# Fitting a minibinder to a DUF302 domain-containing protein

How can one small protein complement a strand edge that offers backbone hydrogen bonds, an alanine-rich helix face and a loop full of arginines? That is the problem posed by this site on a DUF302 domain-containing protein from Alphaproteobacteria. All structures and binding effects described here are computed, and none is measured.

Target sequence: MSESLIVVVSSRPFEDTLNALVASVKHRQVEVFGIVDHAANARGAGLTLGRTTVVTFGGAKAGTPLMQAHQTLGLDLPLRVLVYETGEGQVRIAYREPRDILAGQGVAPDAFPSVGGMSAMLAAVSAEAPAGSPNRRRAPRQSSNRNG

Starting binder, 77 residues: SNEPPEFEVESEERLERFIESLLAYYGNPELIEEEPEDGGIYTLYEDKDGNQIAIYRYYDEDTELYIAEIELISADQ

A model of the two together, with the target as the first chain:
């Protein structure tokens, strides 16, 4: 039984988080291949679903060597990131670690240099999209989590 | 709405690998500060241009998740 999701909680509204994620990907000259709006699809079927949107993106330079060696990885590529809003109104980003994707097909995770780059990019866009502008100082954290 | 993003994973190994991946993306900045804080660990990294990454990480017993709060700090121009 494998759990491979990395989840990021965003303090920004859903649309701001989604738009910033897409912009961050495009800024790195990575192609967005598709956006699936599951909530819109649910409404089209007469059903209700909280906001749930999948962004697919990638680049041939990173993905092609993987698929040259293991063509079945085409099932799991390009990379996908989920942006969703919970029933309680919390906005989140979720994705599967590329090393876990490879391991799920029996491919050694460290066999391909591009896998590290994929992991690094996912971490970076997931850190940037919910944050807005970078800060110049460490954020204070003392009062909310201490016993004294 | 101004809180830093929180990264949640189910294992310490995945959290460490996520942090390693993030740091690698930004050029493996040098660790310049490390201190215990409120039951977790605060670390500060800085690259040669003065850009910083601040990470506060801890284990949340209520959710049974490993948490990293991450702040990207740009240098002055």
């Amino acid at each position: 039984m494998s759990e491979s999701l990395i989840v990021v909680v965003s303090s920004r509204p859903f649309e701001d988080t989604l738009n910033a994620l897409v912009a961050s990907v495009k800024h790195r000259q990575v192609e967005v291949f598709g956006i699936v709006d599951h909530a819109a699809n649910a409404r089209g079927a007469g059903l209700t679903l909280g906001r749930t949107t999948v962004v697919t993106f990638g680049g041939a330079k990173a993905g092609t060597p993987l698929m040259q060696a293991h063509q079945t990885l085409g099932l799991d590529l390009p990379l996908r990131v989920l942006v969703y809003e919970t029933g309680e109104g919390q906005v989140r980003i979720a994705y599967r670690e590329p090393r876990d994707i490879l391991a799920g097909q029996g491919v050694a995770p460290d066999a391909f240099p591009s896998v590290g780059g994929m992991s690094a990019m996912l971490a970076a866009v997931s850190a940037e999209a919910p944050a807005g502008s970078p800060n110049r100082r460490r954020a204070p954290r003392q009062s909310s989590n201490r016993n004294g | 709405s101004n809180e830093p993003p929180e990264f949640e994973v189910e294992s310490e190994e995945r959290l460490e690998r996520f942090i390693e991946s993030l740091l690698a993306y930004y050029g493996n900045p040098e660790l310049i500060e490390e201190e215990p804080e409120d039951g977790g660990i605060y670390t500060l990294y800085e690259d040669k241009d003065g850009n910083q990454i601040a990470i506060y990480r801890y284990y949340d017993e209520d959710t049974e998740l490993y948490i990293a709060e991450i702040e990207l700090i740009s240098a002055d121009q």

At the start, binder strand 1 pairs with target V7 and V9, helix 1 lies against the target helix around A123, and strand 5 meets the target loop around N135. Each variant is built on and compared with the working design, the best so far, and its edits carry forward only if it improves on that design. Residues belong to the binder unless marked as the target's.

## The binder's sheet and helix face

What happens with E35→R in strand 2 and E69→A in strand 5?

Prediction: Computed binding stays about level. Position 35 has no lasting target contact with either charge, and A69 gives up only a glancing touch on target R141. The starting binder remains the working design.

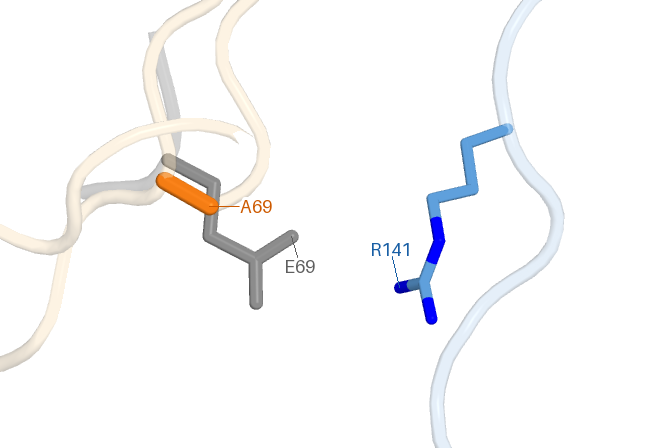
E69→A beside target R141, with the old side chain in gray, the new one in orange and target residues in blue. Here and below, any dashes link polar atoms that lie close in one sampled model; only those that persist from model to model count as bonds in the text.

What does Y25→A do in helix 1?

Prediction: Computed binding goes up sharply. Tyrosine hydrogen-bonds to target R28 and lies against target R28, A120, M121 and A124, whereas alanine touches only target A120. Since the gain comes despite lost contacts, the ring probably crowds the helices, and a methyl group lets them fit together. Y25→A joins the working design.

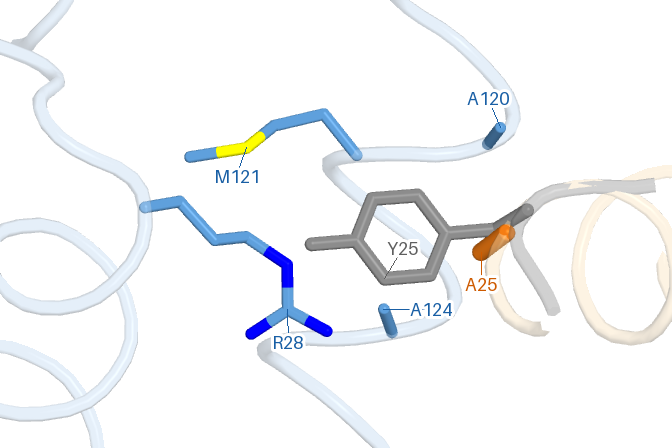
Y25→A with target R28, A120, M121 and A124.

How do E37→Y in strand 2 and E69→Y in strand 5 fare?

Prediction: The predicted effect is neutral. Y37 reaches target Q142, where glutamate has no steady partner, while position 69 stays out of contact. The added loop contact brings no evident benefit.

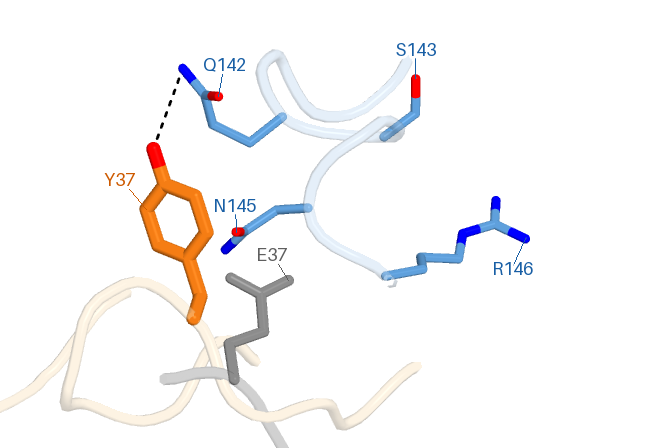
E37→Y with target Q142, S143, N145 and R146.

## Strands 1 and 2

What follows from F7→D in strand 1?

Prediction: The edit is predicted to weaken binding. F7 rests on target V8, S126 and A127, spanning the target's strand and helix. D7 contacts target M1 instead, and the binder sits in a different orientation. A short, charged side chain presumably cannot replace a ring on this largely nonpolar patch.

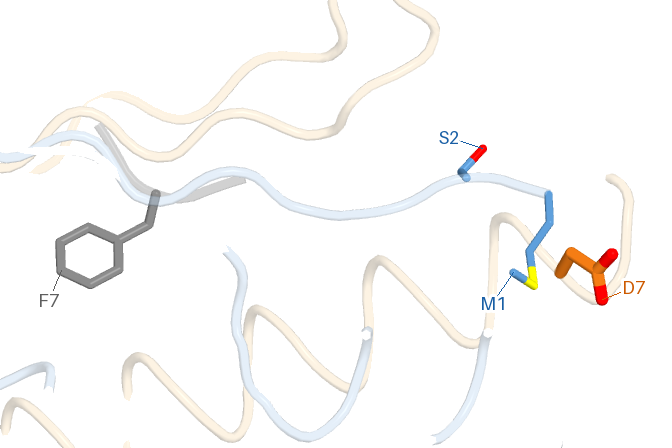
F7→D with target M1 and S2, the old binder laid onto the new pose.

Does E37→V in strand 2 change anything?

Prediction: Computed binding barely moves. Neither glutamate nor valine engages the target steadily, so exchanging a charge for a strand-favoring hydrophobic group seems to matter little here.

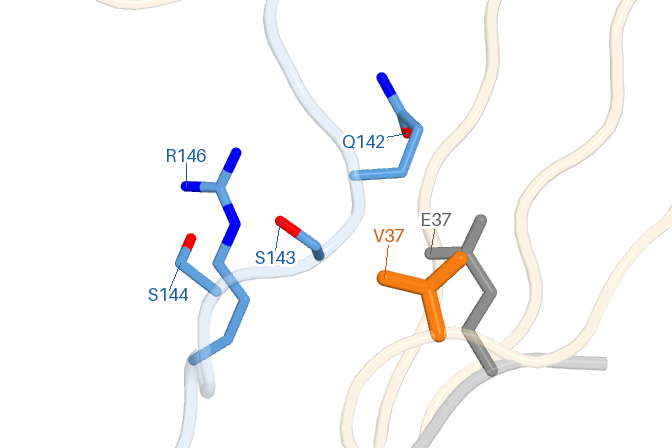
E37→V with target Q142, S143, S144 and R146.

What about E37→G, which removes the side chain?

Prediction: There is no clear predicted gain or loss. Like glutamate, glycine holds no contact with the target. Hydrogen bonds appear elsewhere, from E3 to target S11 and from E71 to target N135, without changing the outcome.

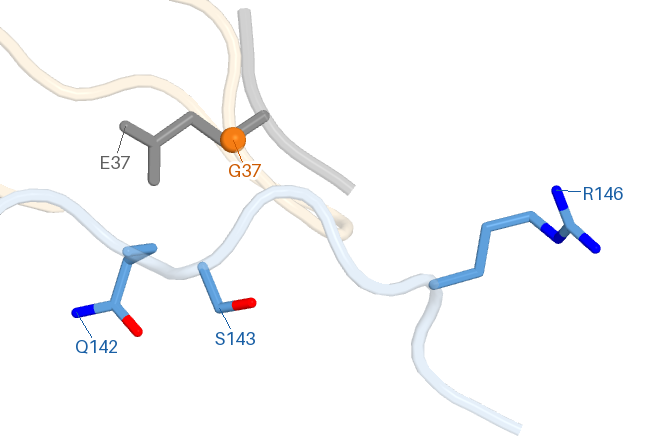
E37→G with target Q142, S143 and R146.

## The paired strand and its surroundings

What is the effect of E6→M in strand 1 with R14→N in helix 1?

Prediction: Computed binding holds steady. Position 6 bonds to target V9 through its backbone, which methionine preserves. N14 keeps the hydrogen bond to the backbone of target E3 but loses arginine's salt bridge to target D100. R17 takes up that bridge and may compensate.

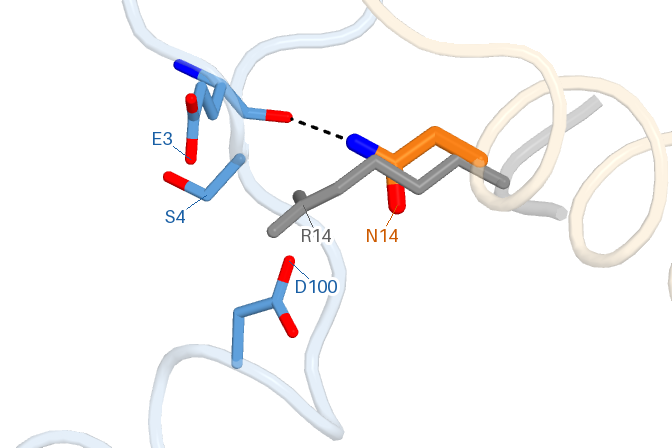
R14→N with target E3, S4 and D100.

How does E37→Y perform alongside Y56→L in strand 4?

Prediction: The variant roughly matches the working design in silico. Neither position has a stable target contact before or after. Position 37 appears tolerant, accepting tyrosine, valine and glycine alike.

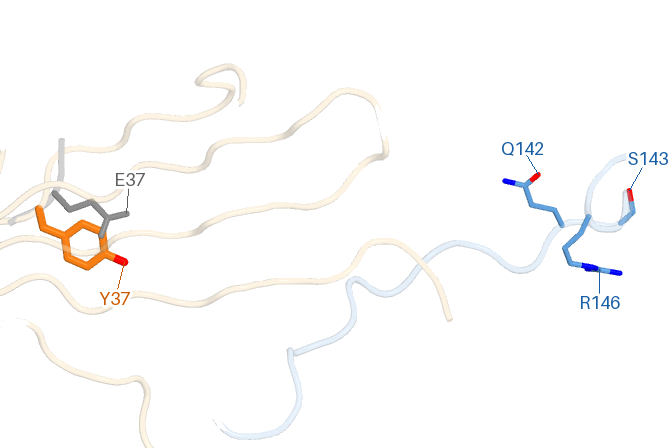
E37→Y with target Q142, S143 and R146.

What if R14→N is paired with E8→V in strand 1?

Prediction: Computed binding goes down. The new valine keeps the backbone pairing with target V7, but the binder shifts. N14 again holds the backbone of target E3, while R17 takes over the bridge to target D100. Because R14→N is tolerated alongside E6→M, suspicion falls on E8→V, though no variant isolates it.

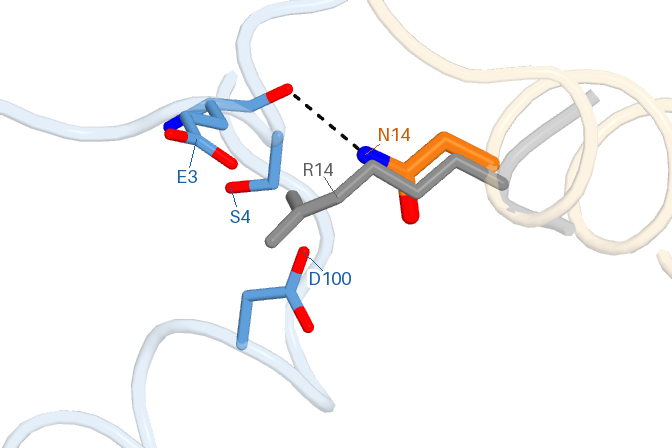
R14→N beside target E3, S4 and D100.

What comes of E6→K in strand 1 and I70→V in strand 5?

Prediction: The pair is predicted to strengthen binding. K6 retains the backbone bond to target V9, and V70 grazes target A127, where isoleucine has no steady contact. These small differences do not explain the gain, and neither edit can be credited alone. Both join Y25→A in the working design.

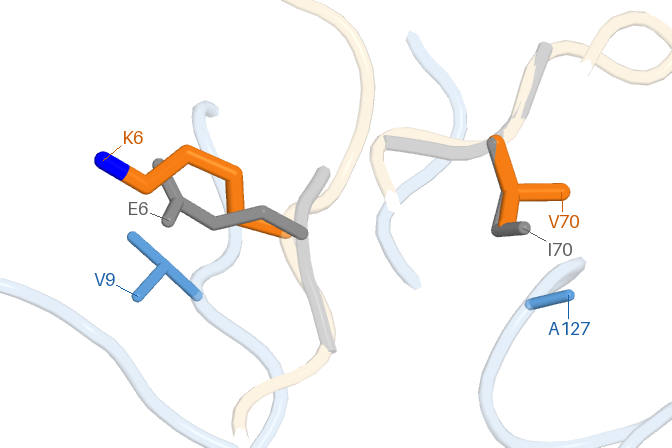
E6→K and I70→V with target V9 and A127.

## The N-terminal loop and helix 1

How does N2→D in the binder's opening loop fare?

Prediction: Computed binding is essentially unchanged. Asparagine brushes target S11, and aspartate brushes target S11 and R138. The new negative charge forms no salt bridge, and the edit is not kept.

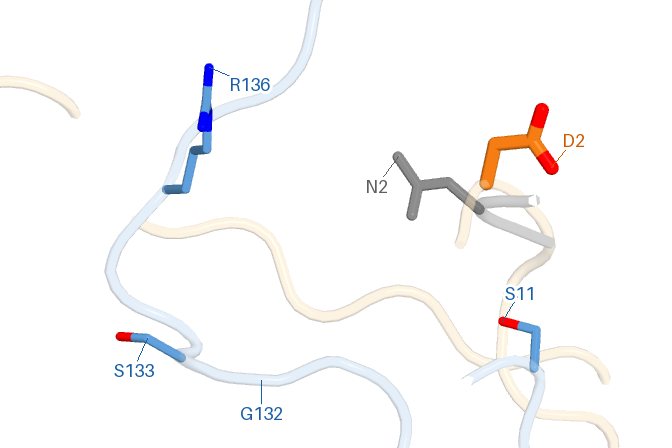
N2→D with target S11, G132, S133 and R136.

What does A25→M do in helix 1?

Prediction: The result is a large predicted loss. Alanine meets only target A120, while methionine also extends to target M121 and A124, as tyrosine does. Both a flexible chain and an aromatic ring fare far worse than alanine, which suggests that bulk itself is the difficulty. A25 stays.

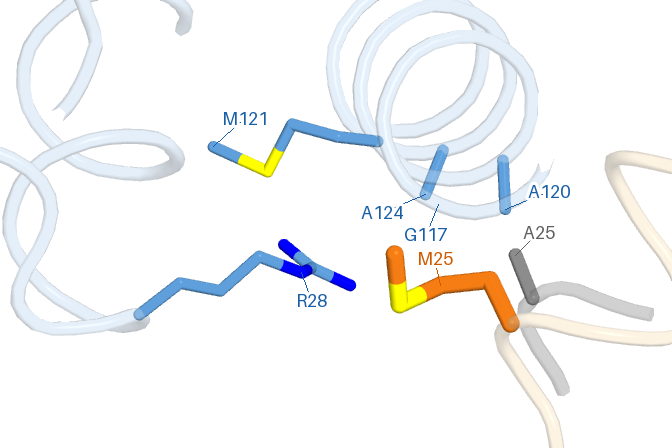
A25→M with target R28, G117, A120, M121 and A124.

What happens when helix 1 takes both R14→T and S21→G?

Prediction: The variant underperforms in silico. T14 rests against target I6 but lacks arginine's hydrogen bond to target S4 and salt bridge to target D100. G21 trades serine's packing against target S119 for faint contact with target A120 and A123. Lost contacts or a less stable helix could be responsible, since glycine and threonine are poor helix formers, but the edits cannot be separated.

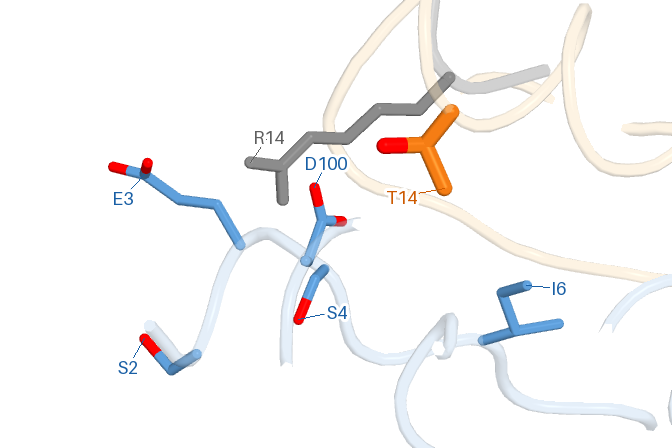
R14→T with target S2, E3, S4, I6 and D100.

What about E3→P in the opening loop with F18→T in helix 1?

Prediction: The predicted effect is positive. P3 keeps the backbone hydrogen bond to target S11 and adds packing there. T18 retains phenylalanine's contact with target I6 but not with target A123. The binder shifts, bringing P5 onto target A127, K6 onto target V9 and F7 onto target I6. Proline may stiffen the loop, and the smaller threonine may let strand 1 settle, but their shares are unknown. Both edits enter the working design.

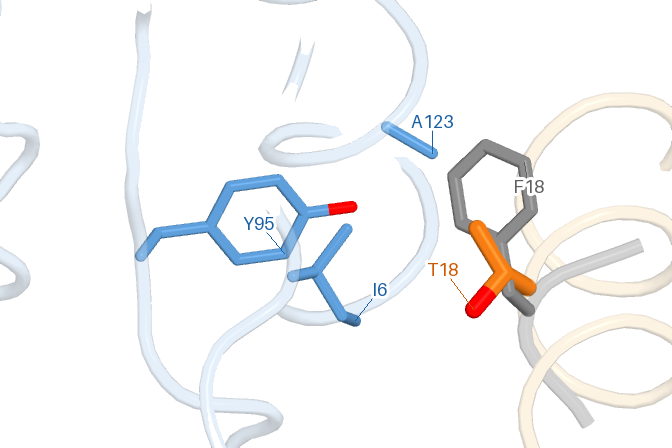
F18→T with target I6, Y95 and A123.

How does A24→I in helix 1 compare?

Prediction: Computed binding stays about the same, so A24 remains. Isoleucine turns a slight touch on target A120 into fuller packing. Position 24 seems to have room for bulk that position 25 lacks, though filling it earns nothing evident.

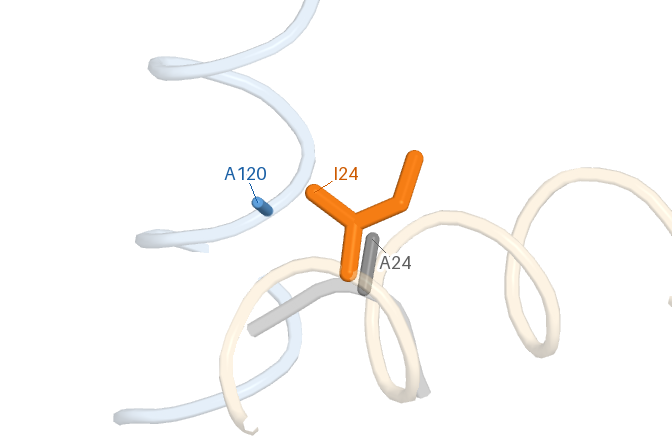
A24→I with target A120.

## The target's strand edge and arginine-rich loop

What follows from E8→D in strand 1 and E71→N in strand 5?

Prediction: The pair gives a predicted loss. D8 keeps the backbone bond to target V7 but no longer lies against target V9, while N71 preserves the hydrogen bond to target N135. Elsewhere, T18 parts from target I6, and E37 and Y42 from target R141. Aspartate's short reach and weak preference for strands may be the cause, though E71→N could contribute.

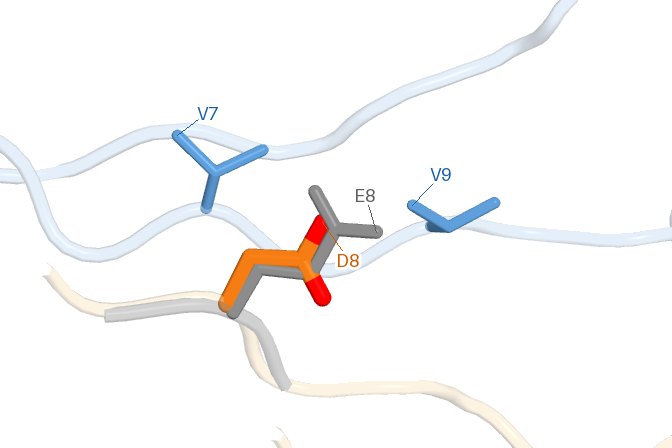
E8→D with target V7 and V9.

What is the effect of E8→R with S74→N in the loop after strand 5?

Prediction: The predicted effect is negligible. Like glutamate, R8 pairs with target V7 and lies against target V9, although it comes near the like charge of target R92. N74 exchanges serine's backbone bond to target N135 for contact with target P134. Length may matter more than charge at position 8, which would also fit the losses involving valine and aspartate.

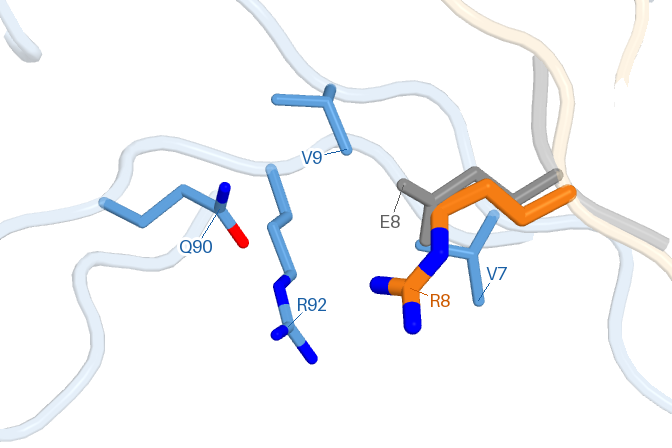
E8→R with target V7, V9, Q90 and R92.

How do E35→S in strand 2 and E71→S in strand 5 fare?

Prediction: The variant is on a par with the working design in silico. S35 loses a marginal contact with target R141, and S71 loses the hydrogen bond to target N135. That bond appears dispensable, perhaps because water readily replaces it.

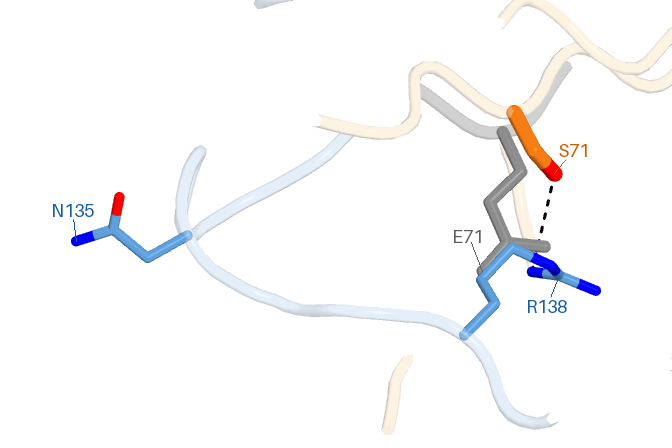
E71→S with target N135 and R138.

What does F7→D do in the present working design?

Prediction: Computed binding goes down steeply. F7 now nestles among target I6, V8, A123, S126 and A127, whereas D7 only skims target M1 and the binder adopts another pose. The loss is greater than for the same edit earlier, plausibly because more of the interface now depends on the ring. F7 stays.

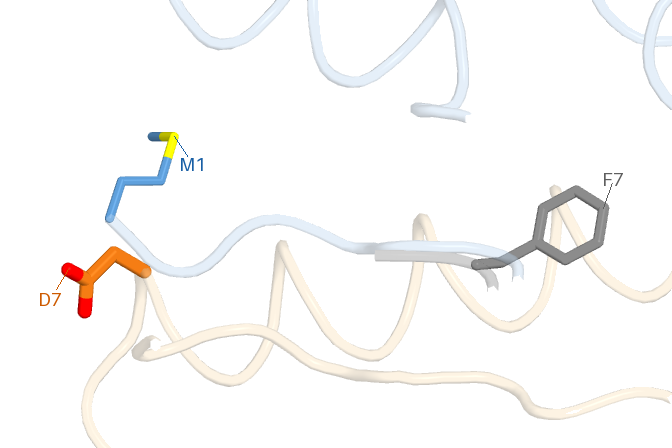
F7→D with target M1, the old binder laid onto the new pose.

## The whole interface

The best design overall carries E3→P, E6→K, F18→T, Y25→A and I70→V. It far outperforms the starting binder in silico, and its interface is modelled with confidence.

Final sequence: SNPPPKFEVESEERLERTIESLLAAYGNPELIEEEPEDGGIYTLYEDKDGNQIAIYRYYDEDTELYIAEVELISADQ

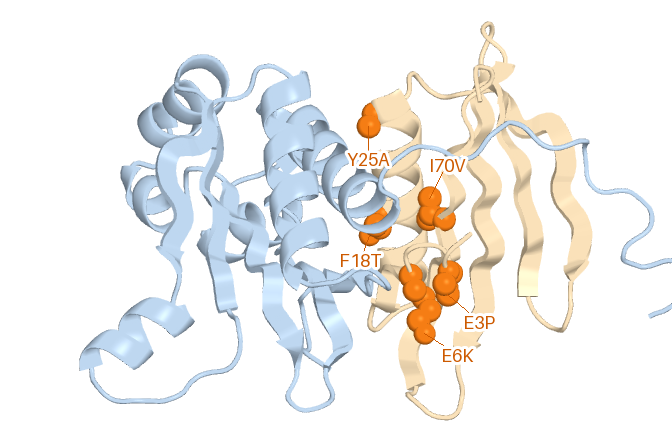
The final complex, with the target in pale blue, the binder in pale orange and side chains that differ from the start as orange spheres.

The predictions favor a binder that pairs its backbone with target V7 and V9 and sets a large hydrophobic side chain, here F7, between the target's strand and helix. Position 6 bonds through its backbone and accepts varied side chains. Position 8 seems to prefer a long one of either charge, although that evidence comes from paired edits.

On helix 1, the predictions strongly favor a small residue, alanine, at position 25 opposite target A120. They also support keeping R14 near target D100 together with S21 against target S119, though R17 may stand in for the salt bridge. P3 with T18, and K6 with V70, are favored as pairs. Positions 2, 24, 35, 37 and 69 show no clear preference among the residues tried, and added contacts with the target's arginine-rich loop bring little predicted benefit.

The predictions argue against aspartate in place of the ring at position 7, bulk at position 25 and, more tentatively, short side chains at position 8. This target appears to want a paired strand, a hydrophobic anchor beside it and a helix face slim enough to fit against its own.